# Side-chain changes in a minibinder against dephospho-CoA kinase

The starting design is a 71-residue minibinder that rests three helices against dephospho-CoA kinase from Gammaproteobacteria.

Target sequence: MLIVGLTGGIGSGKSAASDRFETLGVTVVDADVVAREVVEPGSSALGMIAKQFGTDVLHSDGEQKGALNRARLREIIFSDSNAKRWLETLLHPLIRSEIIRQLSQAESAYAILVSPLLFETKQSQLCTRTLLIDATEADQKIRAATRDNASEEDIGKIIAAQMPRKMKQERAHDIILNDGDLDHLNAVVDSQHEEYLKLAESK

Starting binder: SEAEEVAEAFAHLIANRELVRALLPLRRDPATGGYVATDEEVARLKKIFGIPESVSDRAVRLGYLIFMGRR

The two are predicted to dock like this:
Amino acid sequence: MLIVGLTGGIGSGKSAASDRFETLGVTVVDADVVAREVVEPGSSALGMIAKQFGTDVLHSDGEQKGALNRARLREIIFSDSNAKRWLETLLHPLIRSEIIRQLSQAESAYAILVSPLLFETKQSQLCTRTLLIDATEADQKIRAATRDNASEEDIGKIIAAQMPRKMKQERAHDIILNDGDLDHLNAVVDSQHEEYLKLAESK
Amino acid sequence: SEAEEVAEAFAHLIANRELVRALLPLRRDPATGGYVATDEEVARLKKIFGIPESVSDRAVRLGYLIFMGRR
């Protein structure tokens, strides 16, 4: 199956692009959503966490009964670095396995993995092709600063500390420059979708 | 500078992205709809994720807000 890794820097518009692909009928797996899901009620991870740390890491009553008590778990890992390390060692492979499972169950012609750190992590190894939702640093600053009520200087320092835009452009197979309004982005996504449909049909 | 401290806080959160996403509940300020961090959350973020004590609490709050800033 064709698996397209979708990434972009802060303020690039990757959520708007992934929403458009989903509207077109493409299965979208979001790595951040999976990270939250793997500890929800009924998950094997939640059972293993409760076995390791005791049942007081679960809410004991109320509408959240049986769900992870995140505040209690944060207290445990705050006071015990071995517990933090154990939890990291548990969660990283479970998140990866769940991403793989959701991608393998996709019924669309191709699937998308949304991964903010696609090029910085091993998640790119899950993808046959990569798509960068790109934006100028100026647009990134404006969009992220406005969304988060933050200064453009703060956003600029974050951008400067992360993988350079040029390096992302060099690593990506495909690039969508988000330099217009939402209708423009949607039109470019629709065009890219047609190319991916062709790629998914060819061997 | 404060901007450099914000970027450092953000970098530590990004380095632990999967753990932060699994453990930290999303919380929104009902007045603005934006994400916020309490004094208690700021103190916990520094300790759990190794953010230096020299990074101001304000810079941690801004870095967290930007990290969580999906609406």

Helix 1 supplies most of the interface, running from target K157 and I158, past L117 and D32, to L73 and L87. Helix 2 covers the target's R74, I77, F78 and K84, while helix 3 meets its A150, I155 and I158. Each mutant is compared with its parent, the best design so far. All structures and binding effects here are computed, and would take experiments to confirm.

## V to E at position 6 and I to Y at position 14

With these helix 1 mutations, the modelled interface deteriorates sharply. In the parent, V6 lies against target D154 and I14 against target L117, but the mutant cannot be placed reliably. Glutamate may be repelled by D154, or tyrosine may be too bulky beside L117; neither can be blamed alone.

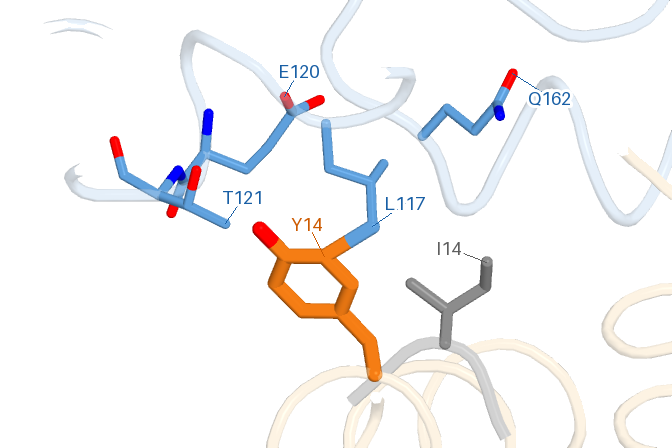
I to Y at position 14, with the old side chain gray, the new one orange, and target L117, E120, T121 and Q162 blue. Throughout, dashed lines are the polar contacts of just the one model drawn; the discussion ignores those that don't recur across predictions.

## I to R at position 48 and F to V at position 49

The modelled interface deteriorates greatly with this helix 2 pair. The parent's I48 touches target R74, I77, F78 and K84, and its F49 also meets K84. The mutant has no dependable pose, perhaps because it gives up hydrophobic surface while bringing positive charge near basic residues.

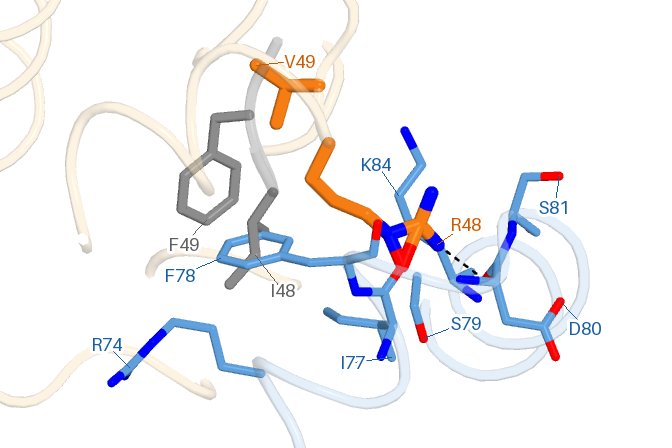
I to R at position 48 and F to V at position 49, near target R74, I77, F78 and K84.

## R to Q at position 44

This helix 2 mutation improves the modelled interface. Arginine forms a salt bridge with target E75 but sits near the like charge of target R74. Glutamine instead hydrogen-bonds to R74 and rests against it and target F78, suggesting that a neutral polar group suits this spot better. The mutant becomes the parent.

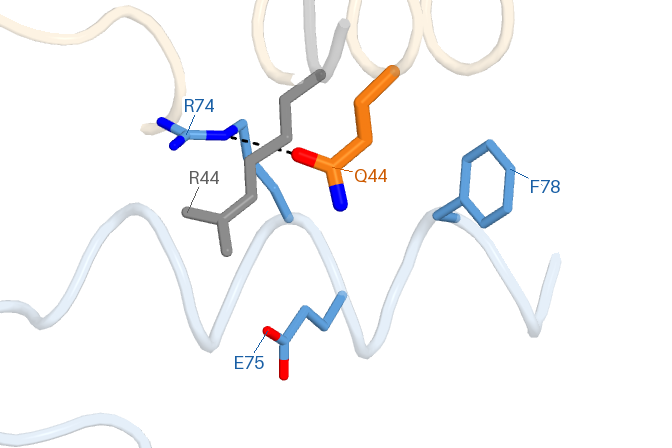
R to Q at position 44, beside target R74, E75 and F78.

## L to W at position 23

Tryptophan at the end of helix 1 makes the modelled interface deteriorate severely. Leucine nestles among target L73, R74 and I77, with a backbone hydrogen bond to R74. No trustworthy pose emerges for the mutant, probably because the indole ring needs more room.

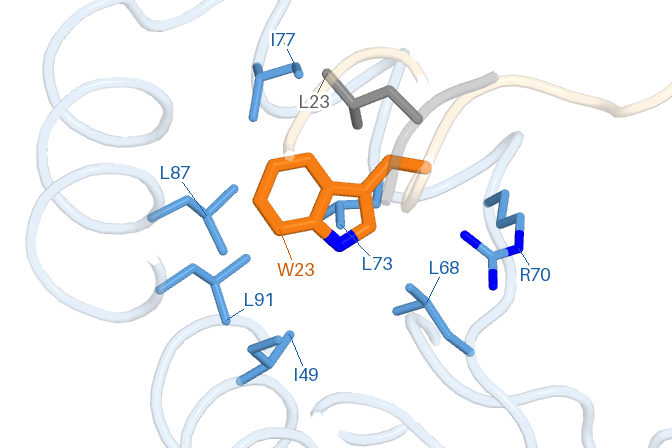
L to W at position 23, among target L73, I77, L87 and L91.

## R to K at position 71

When the binder's last residue becomes lysine, the modelled interface deteriorates. A backbone hydrogen bond to target S15 gives way to one with target R147, plus a salt bridge with target D30. Elsewhere, binder R17 loses target L117 and binder L26 loses target R70, which may outweigh the new pairing.

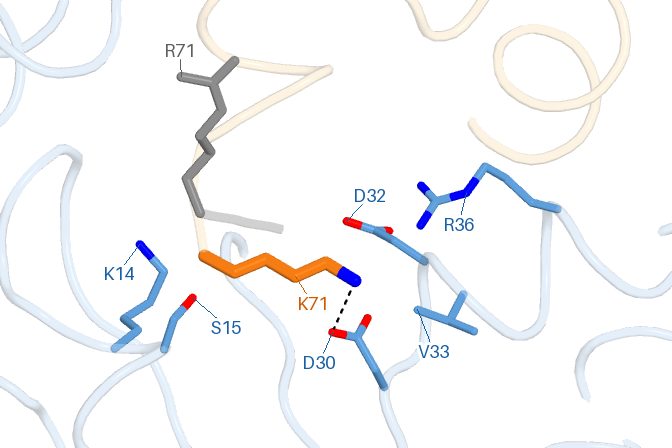
R to K at position 71, with the old binder overlaid on the new pose near target K14, S15 and D30.

## E to Y at position 2 and L to N at position 62

The modelled interface is essentially unchanged. In helix 1, tyrosine removes a like charge near target D154, which it only grazes, but forfeits a salt bridge with target K157. In helix 3, asparagine hydrogen-bonds to D154 where leucine simply touches it. The binder shifts, and gains and losses appear to cancel. Neither mutation is kept.

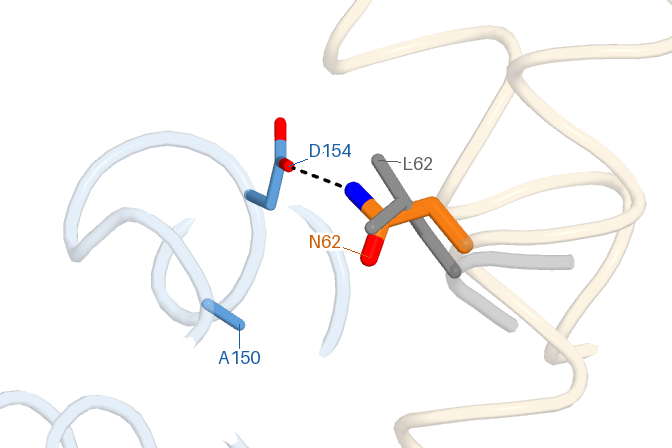
L to N at position 62, with the old binder overlaid on the new pose near target A150 and D154.

## Q to I at position 44

In this mutant the modelled interface deteriorates. Isoleucine still touches target R74 and F78 but cannot make glutamine's hydrogen bond to R74, and helix 1 loses contact with target Q162. The polar amide therefore seems to contribute something that packing alone does not.

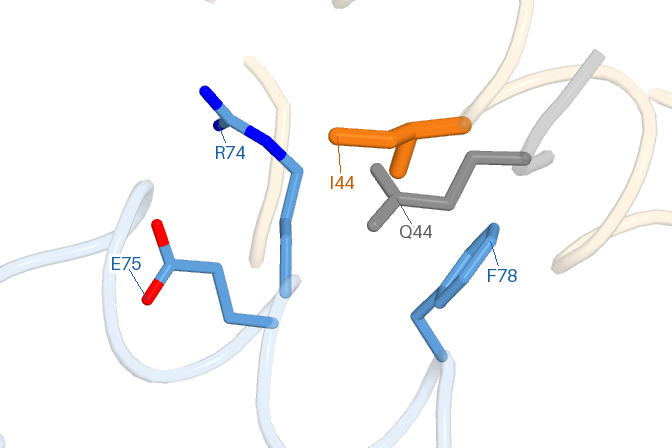
Q to I at position 44, beside target R74, E75 and F78.

## R to D at position 70

Reversing this charge in the binder's tail improves the modelled interface. Arginine pairs with target D30, whereas aspartate, in a shifted pose, lies against target I10 and forms a salt bridge with target K14. Either the new pairing or the removal of a long, positive side chain could be responsible. The mutation is carried forward.

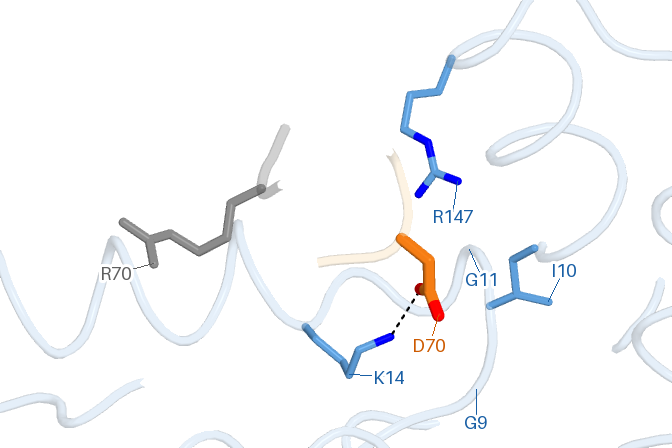
R to D at position 70, with the old binder overlaid on the new pose near target I10, K14 and R147.

## I to K at position 48

The modelled interface deteriorates with lysine here in helix 2. It retains contact with target I77, F78 and K84 and hydrogen-bonds to the I77 backbone, but loses target R74. A positive charge near R74 and K84 is a plausible cost, consistent with the earlier mutant containing arginine here.

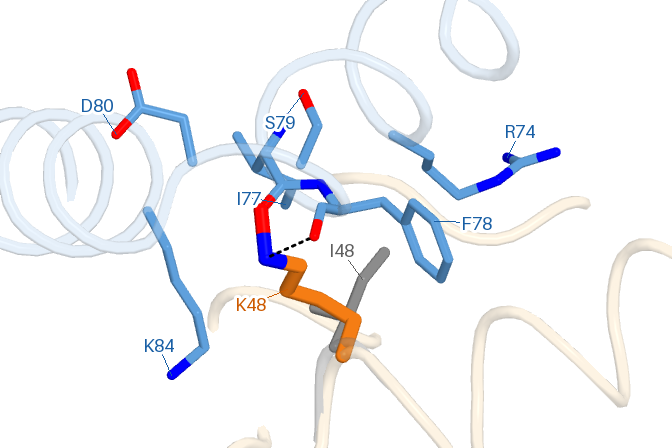
I to K at position 48, among target R74, I77, F78 and K84.

## A to Q at position 22 and K to F at position 47

Together these mutations make the modelled interface deteriorate sharply. In helix 1, glutamine keeps alanine's backbone hydrogen bond to target R70, adds a bond to the target's A35 backbone, and reaches its V39 and L91. In helix 2, phenylalanine touches target F78, as lysine does. The pose shifts and binder E4 loses its salt bridge with target K157. Added bulk may displace the binder, though the two effects cannot be separated.

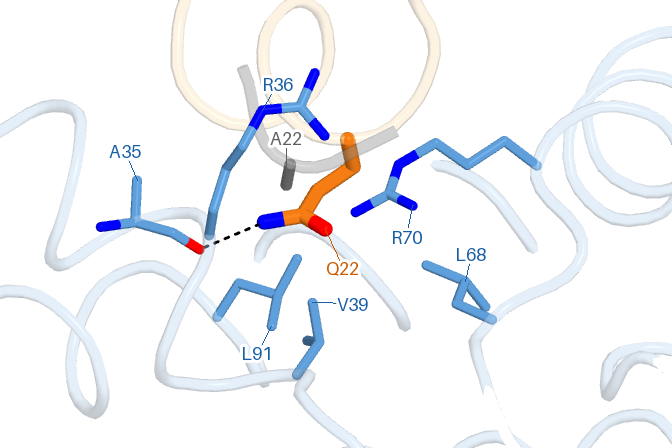
A to Q at position 22, near target A35, V39, R70 and L91.

## R to N at position 21 and L to M at position 24

With this pair, the modelled interface improves. In helix 1, asparagine replaces a salt bridge to target D32 with a hydrogen bond. In the following loop, methionine touches target R74 just as leucine does, and both positions keep backbone hydrogen bonds to target R36. Farther away, binder D70 gains a salt bridge with target R147. This comparison alone credits neither mutation, and both pass into the parent.

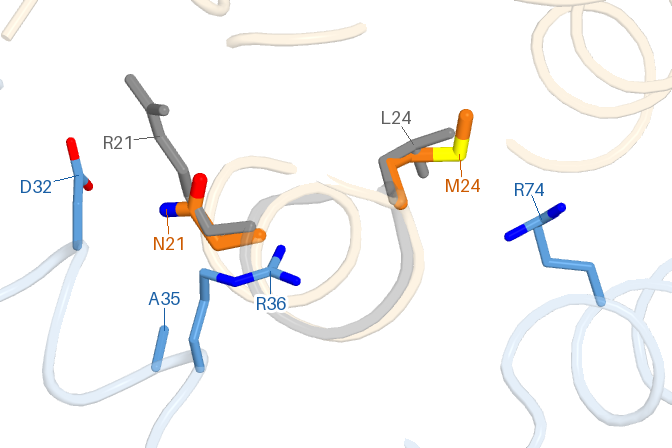
R to N at position 21 and L to M at position 24, near target D32, R36 and R74.

## E to D at position 4

Shortening this helix 1 side chain leaves the modelled interface much as it is. Both acids lie against target K157 and form a salt bridge with it, so either length seems adequate. The parent keeps E4.

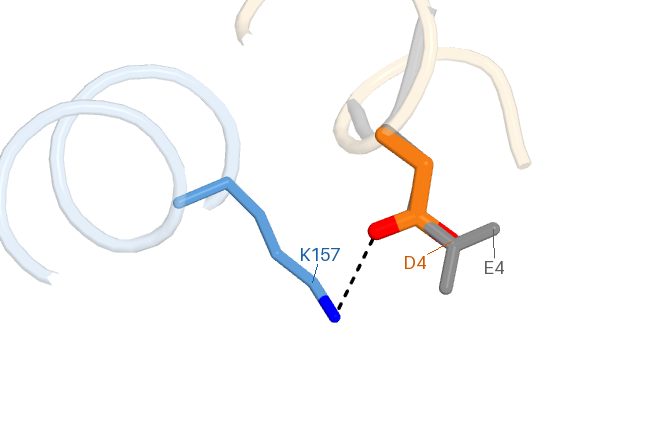
E to D at position 4, beside target K157.

## N to R at position 21

The modelled interface holds steady when arginine returns. A salt bridge with target D32 replaces the hydrogen bond, so either interaction appears to serve. Because this mutant retains M24, it points to methionine as the source of the earlier gain, although the contacts do not show why. The parent keeps N21.

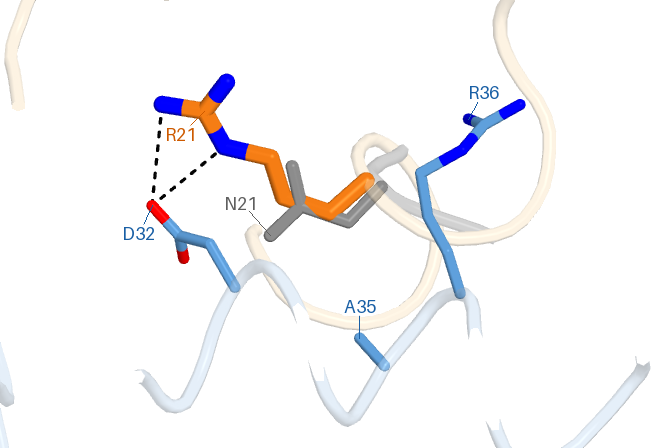
N to R at position 21, near target D32, A35 and R36.

## I to L at position 14

This helix 1 mutation makes little difference to the modelled interface. Both isomers rest against target L117, suggesting that an aliphatic group of this size fits with either branching pattern. Isoleucine stays.

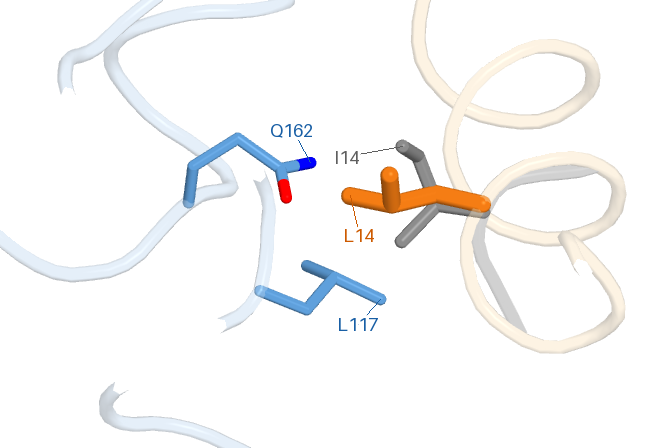
I to L at position 14, near target L117 and Q162.

## D to N at position 70

Without this charge in the tail, the modelled interface is about the same. Asparagine gives up the salt bridges to target K14 and R147, but hydrogen-bonds to R147 and still touches target I10. Negative charge thus appears dispensable. The parent retains D70.

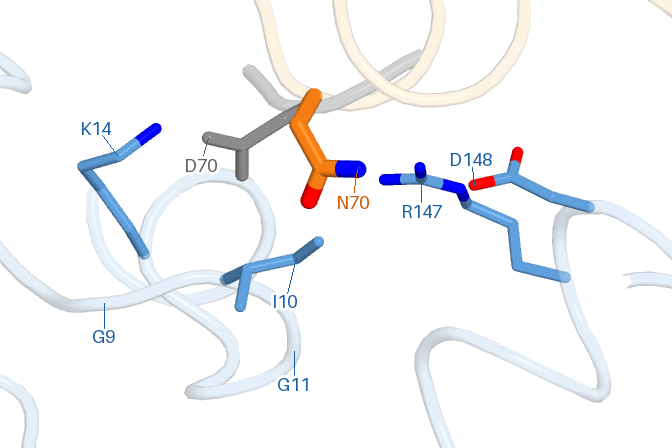
D to N at position 70, near target I10, K14 and R147.

## L to S at position 26

Serine in the loop after helix 1 leaves the modelled interface effectively unchanged. Leucine leans on target R36, while serine finds no lasting partner, so that contact probably contributes little. The mutation is not kept.

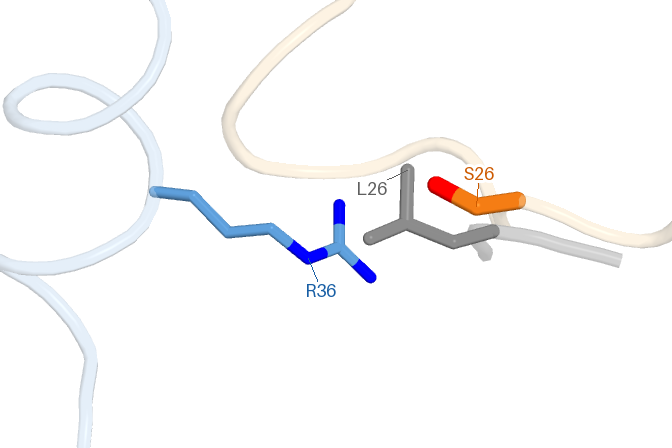
L to S at position 26, near target R36.

## D to H at position 70

The modelled interface stays level with the parent's. Histidine loses aspartate's salt bridges and lies against target G9, I10 and P116. Since aspartate, asparagine and histidine fare alike, the earlier gain here most likely comes from removing arginine. Aspartate remains.

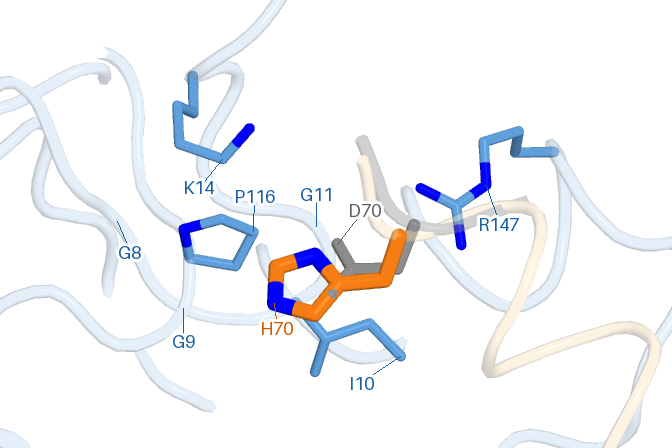
D to H at position 70, among target G9, I10, K14, P116 and R147.

## F to Y at position 10

No appreciable change in the modelled interface follows this helix 1 mutation. Either ring sits against target I10 and I158, and the added hydroxyl gains no evident partner. Phenylalanine is retained.

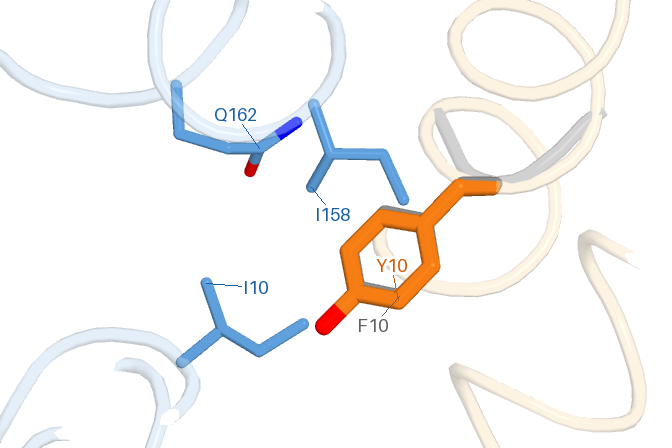
F to Y at position 10, near target I10, I158 and Q162.

## The combined mutations at positions 21, 24, 44 and 70

The best design carries R to N at position 21, L to M at position 24, R to Q at position 44 and R to D at position 70. Its modelled interface improves greatly on that of the starting design and is predicted with confidence.

Final binder: SEAEEVAEAFAHLIANRELVNALMPLRRDPATGGYVATDEEVAQLKKIFGIPESVSDRAVRLGYLIFMGDR

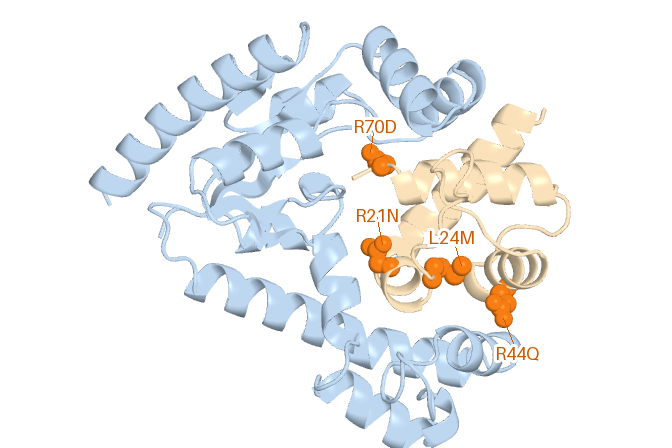
The whole final complex, with the target pale blue, the binder pale orange, and side chains that differ from the start as orange spheres.

Around target R74, I77 and F78, the predictions favor a neutral hydrogen-bonding glutamine at binder position 44 and aliphatic side chains at 23 and 48, probably helped by methionine at 24. They disfavor tryptophan at 23, arginine or isoleucine at 44, and positive charge at 48.

Along helix 1, the modelled interface accepts either acid at position 4 opposite target K157, phenylalanine or tyrosine at 10 against target I10 and I158, isoleucine or leucine at 14 against target L117, and asparagine or arginine at 21 beside target D32. Glutamate at 6 with tyrosine at 14, and glutamine at 22 with phenylalanine at 47, are disfavored as pairs.

In the binder's tail, the predictions prefer arginine to lysine at 71. At 70 they favor a compact polar residue that reaches target I10, whether charged or neutral, and arginine is the side chain to avoid.